The starting design is a nanobody against ferrous iron transport protein A from Tyzzerella sp. An114. Every structure and outcome described here comes from computational prediction, not from experiment.

Target: MPLSMARTGETLIIKNLRCNEETKKHLMEIGFSTGEKAEVIKNTSSGLIVNIKGVKIALNRGLAMGIIVE

Starting design: EVQLQASGGGLVQAGGSLRLSCAASGRISSDLVTAWFRQAPGKEREFVTAIRWGSGSTSYTDSVKGRFTISRDNAKNTVYLEMNSLKPEDTAVYYCATVYLPFGPLPRDPDMWAYWGQGTQVTVSS

Numbering is sequential along each chain rather than by an antibody scheme. CDR3 forms most of the interface. Its Tyr100 makes backbone hydrogen bonds with the target strand at Lys56 and Ala58, while Pro102 and Phe103 reach the helical face around target His26 and Ile30. Further along, Asp109, Asp111 and Met112 meet target Lys42, Ser46 and Gly47. From CDR1, Arg27 rests on target Val55 and Asp31 hydrogen-bonds to target His26.

## Round 1

Mutating Phe103 to Trp is predicted to harm binding. Phenylalanine lies against target Thr23, His26, Leu27 and Leu63, whereas tryptophan keeps only Leu63. The larger ring probably fits poorly between these helices.

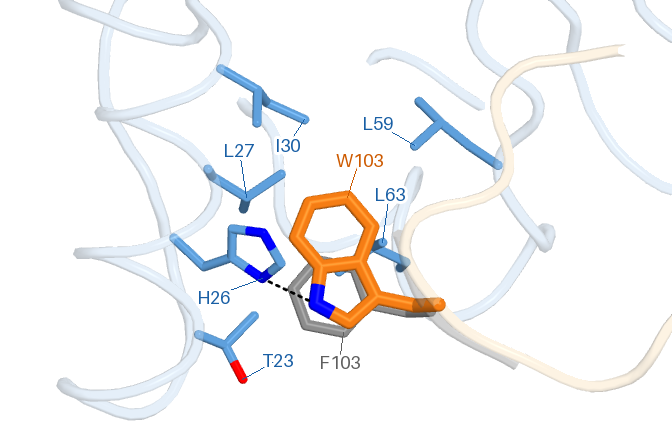
Phe103 to Trp near target Thr23, His26, Leu27 and Leu63, with the old side chain gray, the new one orange and target residues blue. Dashes in these pictures mark polar contacts in a single prediction; the text goes by what most predictions agree on, which may be fewer bonds.

## Round 2

With Asp109 changed to Gln, the binder roughly matches the current lead, still the starting design, in predicted binding. The hydrogen bond to target Ser46 disappears, as does the salt bridge from binder Asp111 to target Lys42. Neither appears essential.

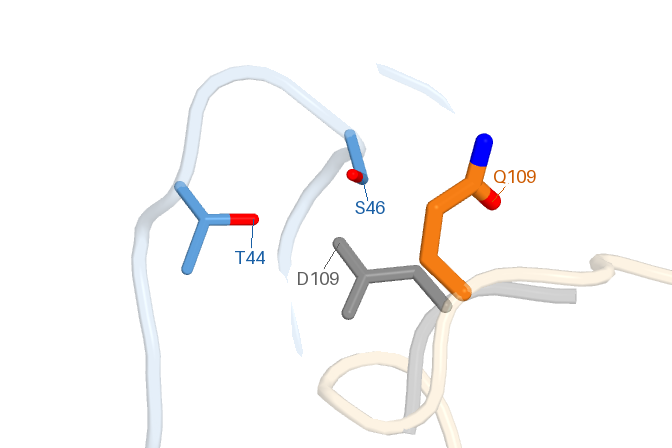
Asp109 to Gln beside target Thr44 and Ser46.

## Round 3

The variant carrying Arg27 to Tyr, Pro102 to Leu and Phe103 to Tyr loses predicted affinity. Tyr27 and Leu102 keep their predecessors' partners, while Tyr103 gains a hydrogen bond to target His26 but loses Leu27. Proline's backbone restraint may be missed, though no mutation is isolated.

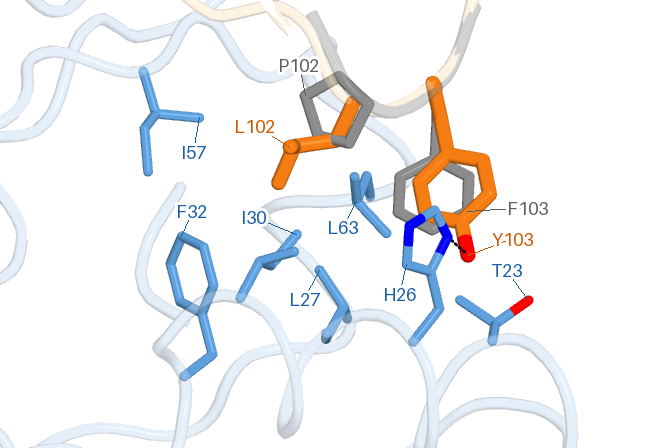
Phe103 to Tyr and Pro102 to Leu near target His26, Leu27, Ile30 and Ile57.

## Round 4

Mutating Tyr115 to Ser has little predicted consequence. Tyrosine leans on target Lys56 and hydrogen-bonds to its backbone, whereas serine makes no lasting contact. The interaction therefore seems dispensable.

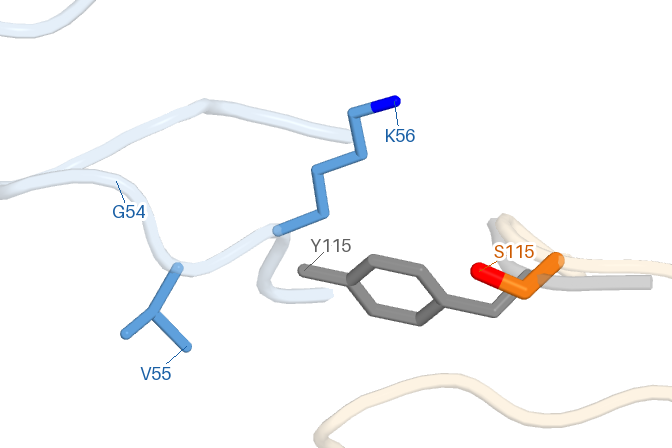
Tyr115 to Ser beside target Gly54, Val55 and Lys56.

## Round 5

With Val99 to Leu, Tyr100 to Asp and Asp111 to Lys in place, the binder falls far below the current lead in predicted binding. Leu99 still meets target Ala58, but Asp100 loses Val55 and Lys56, including the backbone bond to the latter. Lys111 replaces the salt bridge to target Lys42 with a backbone hydrogen bond. A carboxylate on a hydrophobic strand and repulsion between lysines are both plausible costs.

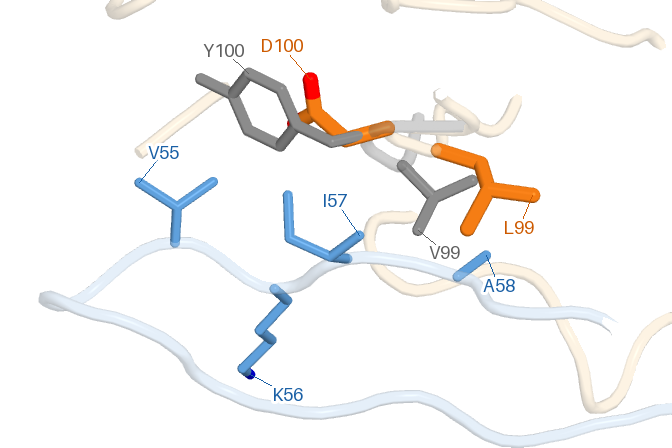
Tyr100 to Asp and Val99 to Leu along target Val55 to Ala58.

## Round 6

The Gly104 to Glu variant loses modelled affinity. Glycine only grazes target Asn60, and glutamate adds a hydrogen bond to it through its own backbone. That gain does not explain the result; the loop may need glycine's flexibility.

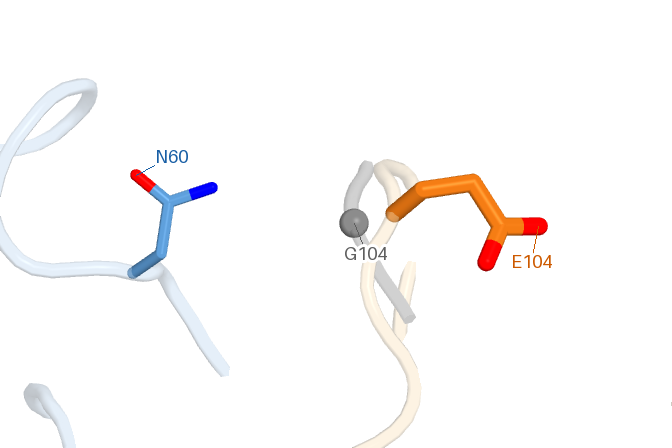
Gly104 to Glu beside target Asn60.

## Round 7

Mutating Tyr100 to Leu is predicted to benefit binding, and this variant becomes the current lead. Leucine gives up packing against target Lys56 but retains Val55, Ile57 and the backbone bonds to Lys56 and Ala58. A purely nonpolar side chain may suit the valine and isoleucine better than one bearing a hydroxyl.

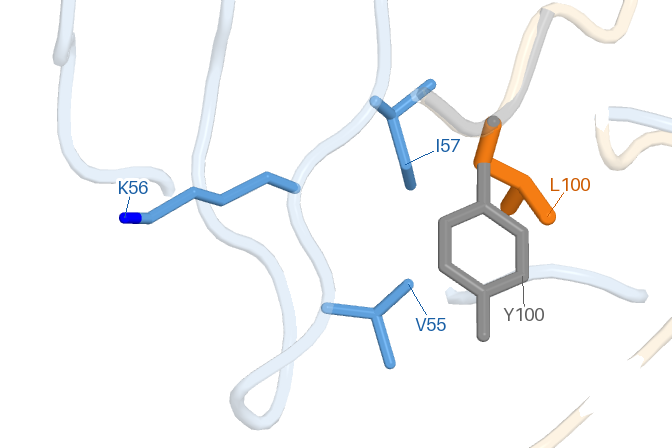
Tyr100 to Leu against target Val55, Lys56 and Ile57.

## Round 8

With Val99 to Phe, Leu100 to Gly and Met112 to Phe, the binder is predicted to underperform the current lead by a wide margin. The complex cannot be modelled reliably, so the new contacts are unknown. Glycine removes the side chain covering target Val55 and Ile57, and the added rings might crowd Ala58 and Gly47, but these explanations are conjecture.

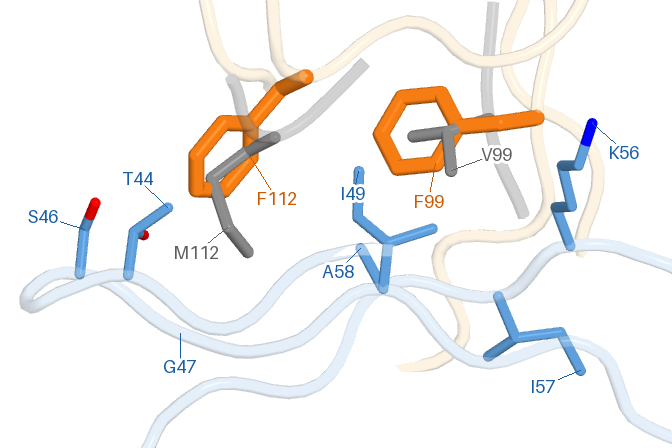
Met112 to Phe and Val99 to Phe near target Ser46, Gly47 and Ala58.

## Round 9

The variant combining Pro102 to Gln, Gly104 to Ser and Asp111 to Ala loses much of its predicted affinity. Gln102 adds hydrogen bonds to target His26 and Ala58, but Ser104 has no stable partner and Ala111 cannot form the salt bridge to target Lys42. Binder Asp31, Leu101 and Phe103 also lose contacts, suggesting that the loop shifts under the combined changes.

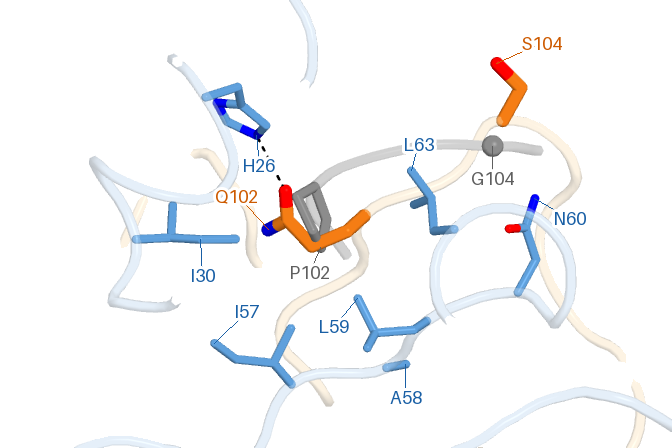
Pro102 to Gln and Gly104 to Ser near target His26, Ile30, Ala58 and Asn60.

## Round 10

Mutating Pro102 to Phe is predicted to be very harmful. The ring keeps target Ile30 and Ile57 and adds His26, while binder Asp31 loses its hydrogen bond to that histidine. Together with the leucine and glutamine variants, this suggests that proline's compact, rigid shape matters more than additional contact.

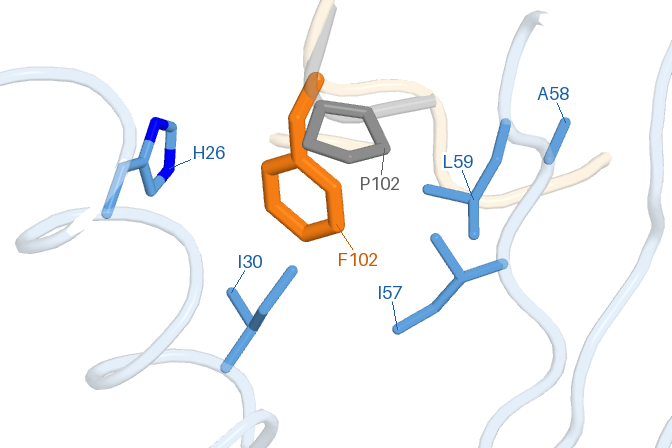
Pro102 to Phe among target His26, Ile30 and Ile57.

## Round 11

With Asp31 to Tyr, Phe103 to Gly and Pro105 to Lys, the binder is about level with the current lead in predicted binding, and the lead is retained. Tyr31 trades a hydrogen bond to target His26 for one to Glu29 and lies over His26 and Ile30. Gly103 forfeits the ring's helical contacts, though binder Pro102 now reaches target Leu27 and Leu59. Position 105 stays free of the target. Gains and losses may cancel.

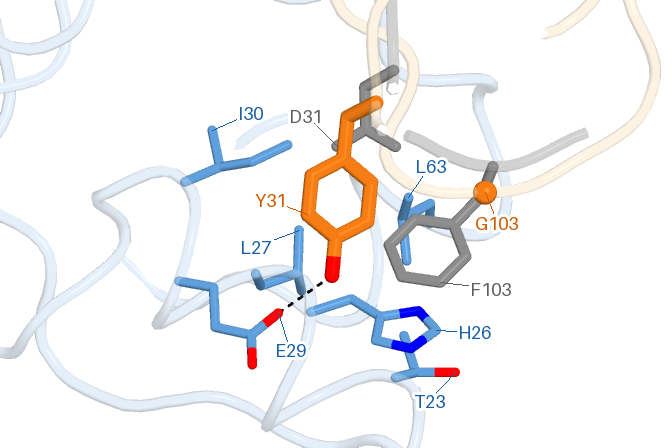
Phe103 to Gly and Asp31 to Tyr near target His26, Leu27, Glu29 and Ile30.

## Round 12

The variant with Asp31 to Tyr, Leu100 to Phe and Met112 to Gln gains predicted affinity and becomes the current lead. Tyr31 hydrogen-bonds to target His26 and Glu29 and covers Ile30. Phe100 preserves the strand pairing and extends its packing to target Ile30 and Lys56. Gln112 stays against target Ser46 and Gly47, adding a hydrogen bond to the Gly47 backbone.

Elsewhere, binder Arg27 bonds to the backbone of target Lys53, Phe103 leaves target Leu27 and Leu63, and the Asp111 salt bridge is lost. Aromatic burial of target Ile30 may help, but the mutations cannot be credited separately.

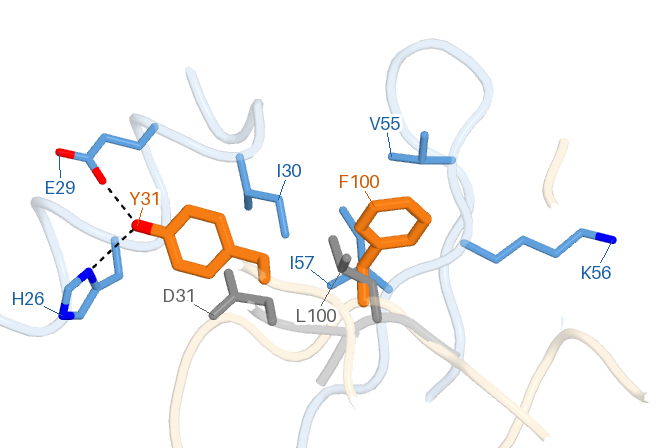
Leu100 to Phe and Asp31 to Tyr near target His26, Glu29, Ile30 and Ile57.

## Round 13

Mutating Trp113 to Ile is predicted to impair binding severely. Tryptophan only brushes target Lys42 and Ile49, and isoleucine even adds a backbone hydrogen bond to Lys42. However, binder Asp111 loses its hydrogen bonds to target Lys42 and Thr44, and Gln112 its bond to Gly47. The tryptophan probably braces this part of CDR3.

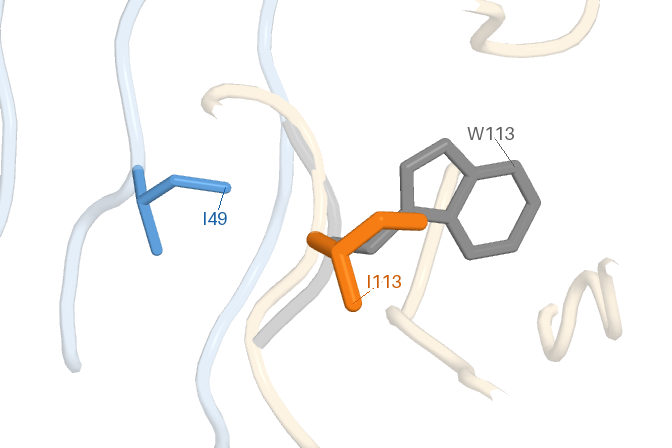
Trp113 to Ile beside target Ile49.

## Round 14

With Tyr31 to Gln, Gln112 to Tyr and Trp113 to Ile, the binder is expected to bind far more weakly than the current lead. Gln31 nearly leaves the target helix, and binder Phe100 loses target Ile30. Tyr112 reaches further, bonding to the backbone of target Leu59 and Asn60, while Ile113 again bonds to Lys42. Given the previous round, removing the tryptophan could account for much of the decline.

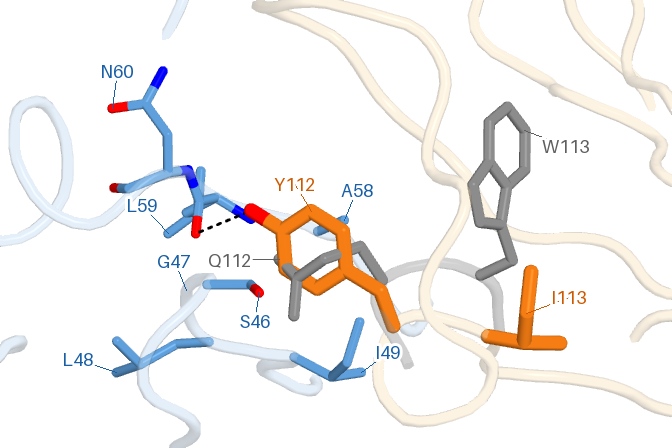
Gln112 to Tyr and Trp113 to Ile near target Gly47, Ile49, Leu59 and Asn60.

## Round 15

The variant bearing Tyr31 to Phe, Phe103 to Trp and Gln112 to Lys loses predicted affinity sharply. Without the hydroxyl, Phe31 forms no hydrogen bond to target His26 or Glu29, and Lys112 loses target Gly47. Trp103 adds contact with target His26 and Leu63, but binder Phe100 and Pro102 lose target Ile30 and Leu27, respectively. Lost polar anchors and crowding may both contribute.

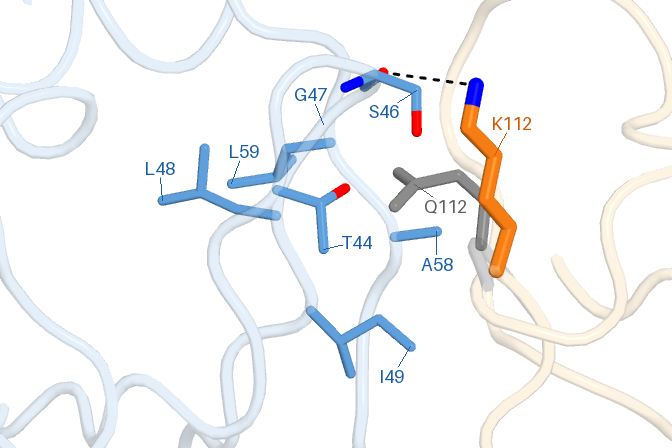
Gln112 to Lys near target Ser46 and Gly47.

## Round 16

Mutating Leu101 to Val, Pro105 to Val and Ala114 to Gly is predicted to be detrimental. Val101 scarcely reaches target Ala58, and Val105 loses a faint contact with Asn60. Gly114 exchanges packing against target Ile49 and Lys56 for a backbone hydrogen bond to Lys56. Reduced nonpolar contact and a looser loop are possible causes.

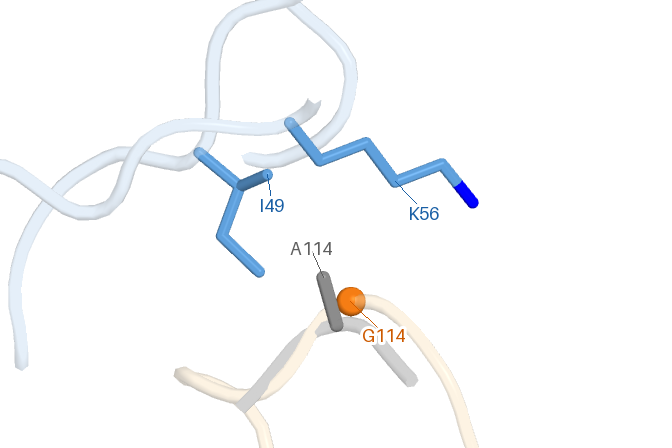
Ala114 to Gly beside target Ile49 and Lys56.

## Final design and target preferences

The best design is the round 12 variant, which differs from the start by Asp31 to Tyr, Tyr100 to Phe and Met112 to Gln. Its interface is modelled with confidence, and its predicted binding is far better than that of the starting design.

Final design: EVQLQASGGGLVQAGGSLRLSCAASGRISSYLVTAWFRQAPGKEREFVTAIRWGSGSTSYTDSVKGRFTISRDNAKNTVYLEMNSLKPEDTAVYYCATVFLPFGPLPRDPDQWAYWGQGTQVTVSS

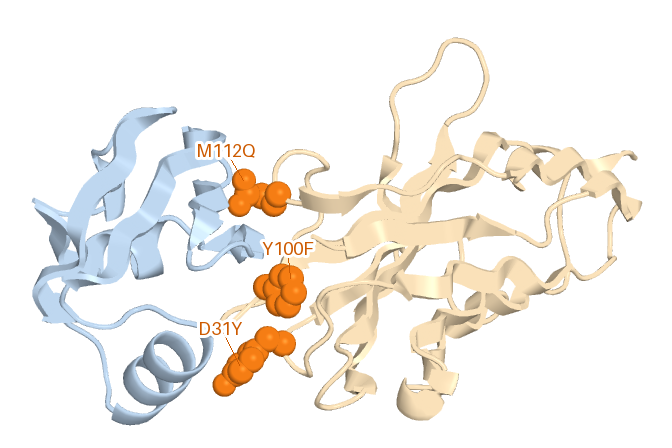
The final complex, with the target pale blue, the binder pale orange and side chains that differ from the start as orange spheres.

The predictions favor a CDR3 that pairs with the target backbone at Lys56 and Ala58 and places a sizeable nonpolar side chain, Leu or Phe, at binder position 100 over target Val55 and Ile57. They favor proline at 102 against target Ile30, glycine at 104 and tryptophan at 113, probably for loop shape. Tyrosine at 31 suits target His26, Glu29 and Ile30, and glutamine at 112 suits the Gly47 backbone, although both are supported only in combination. The binder's side-chain contacts at 109 and 115 and its salt bridge to target Lys42 appear less important.

The predictions argue against replacing binder Pro102 or Trp113, enlarging Phe103 to Trp and putting glutamate at 104. From combined mutations only, they also disfavor Asp or Gly at 100. Extra hydrogen bonds do not reliably improve predicted binding when neighboring contacts are lost.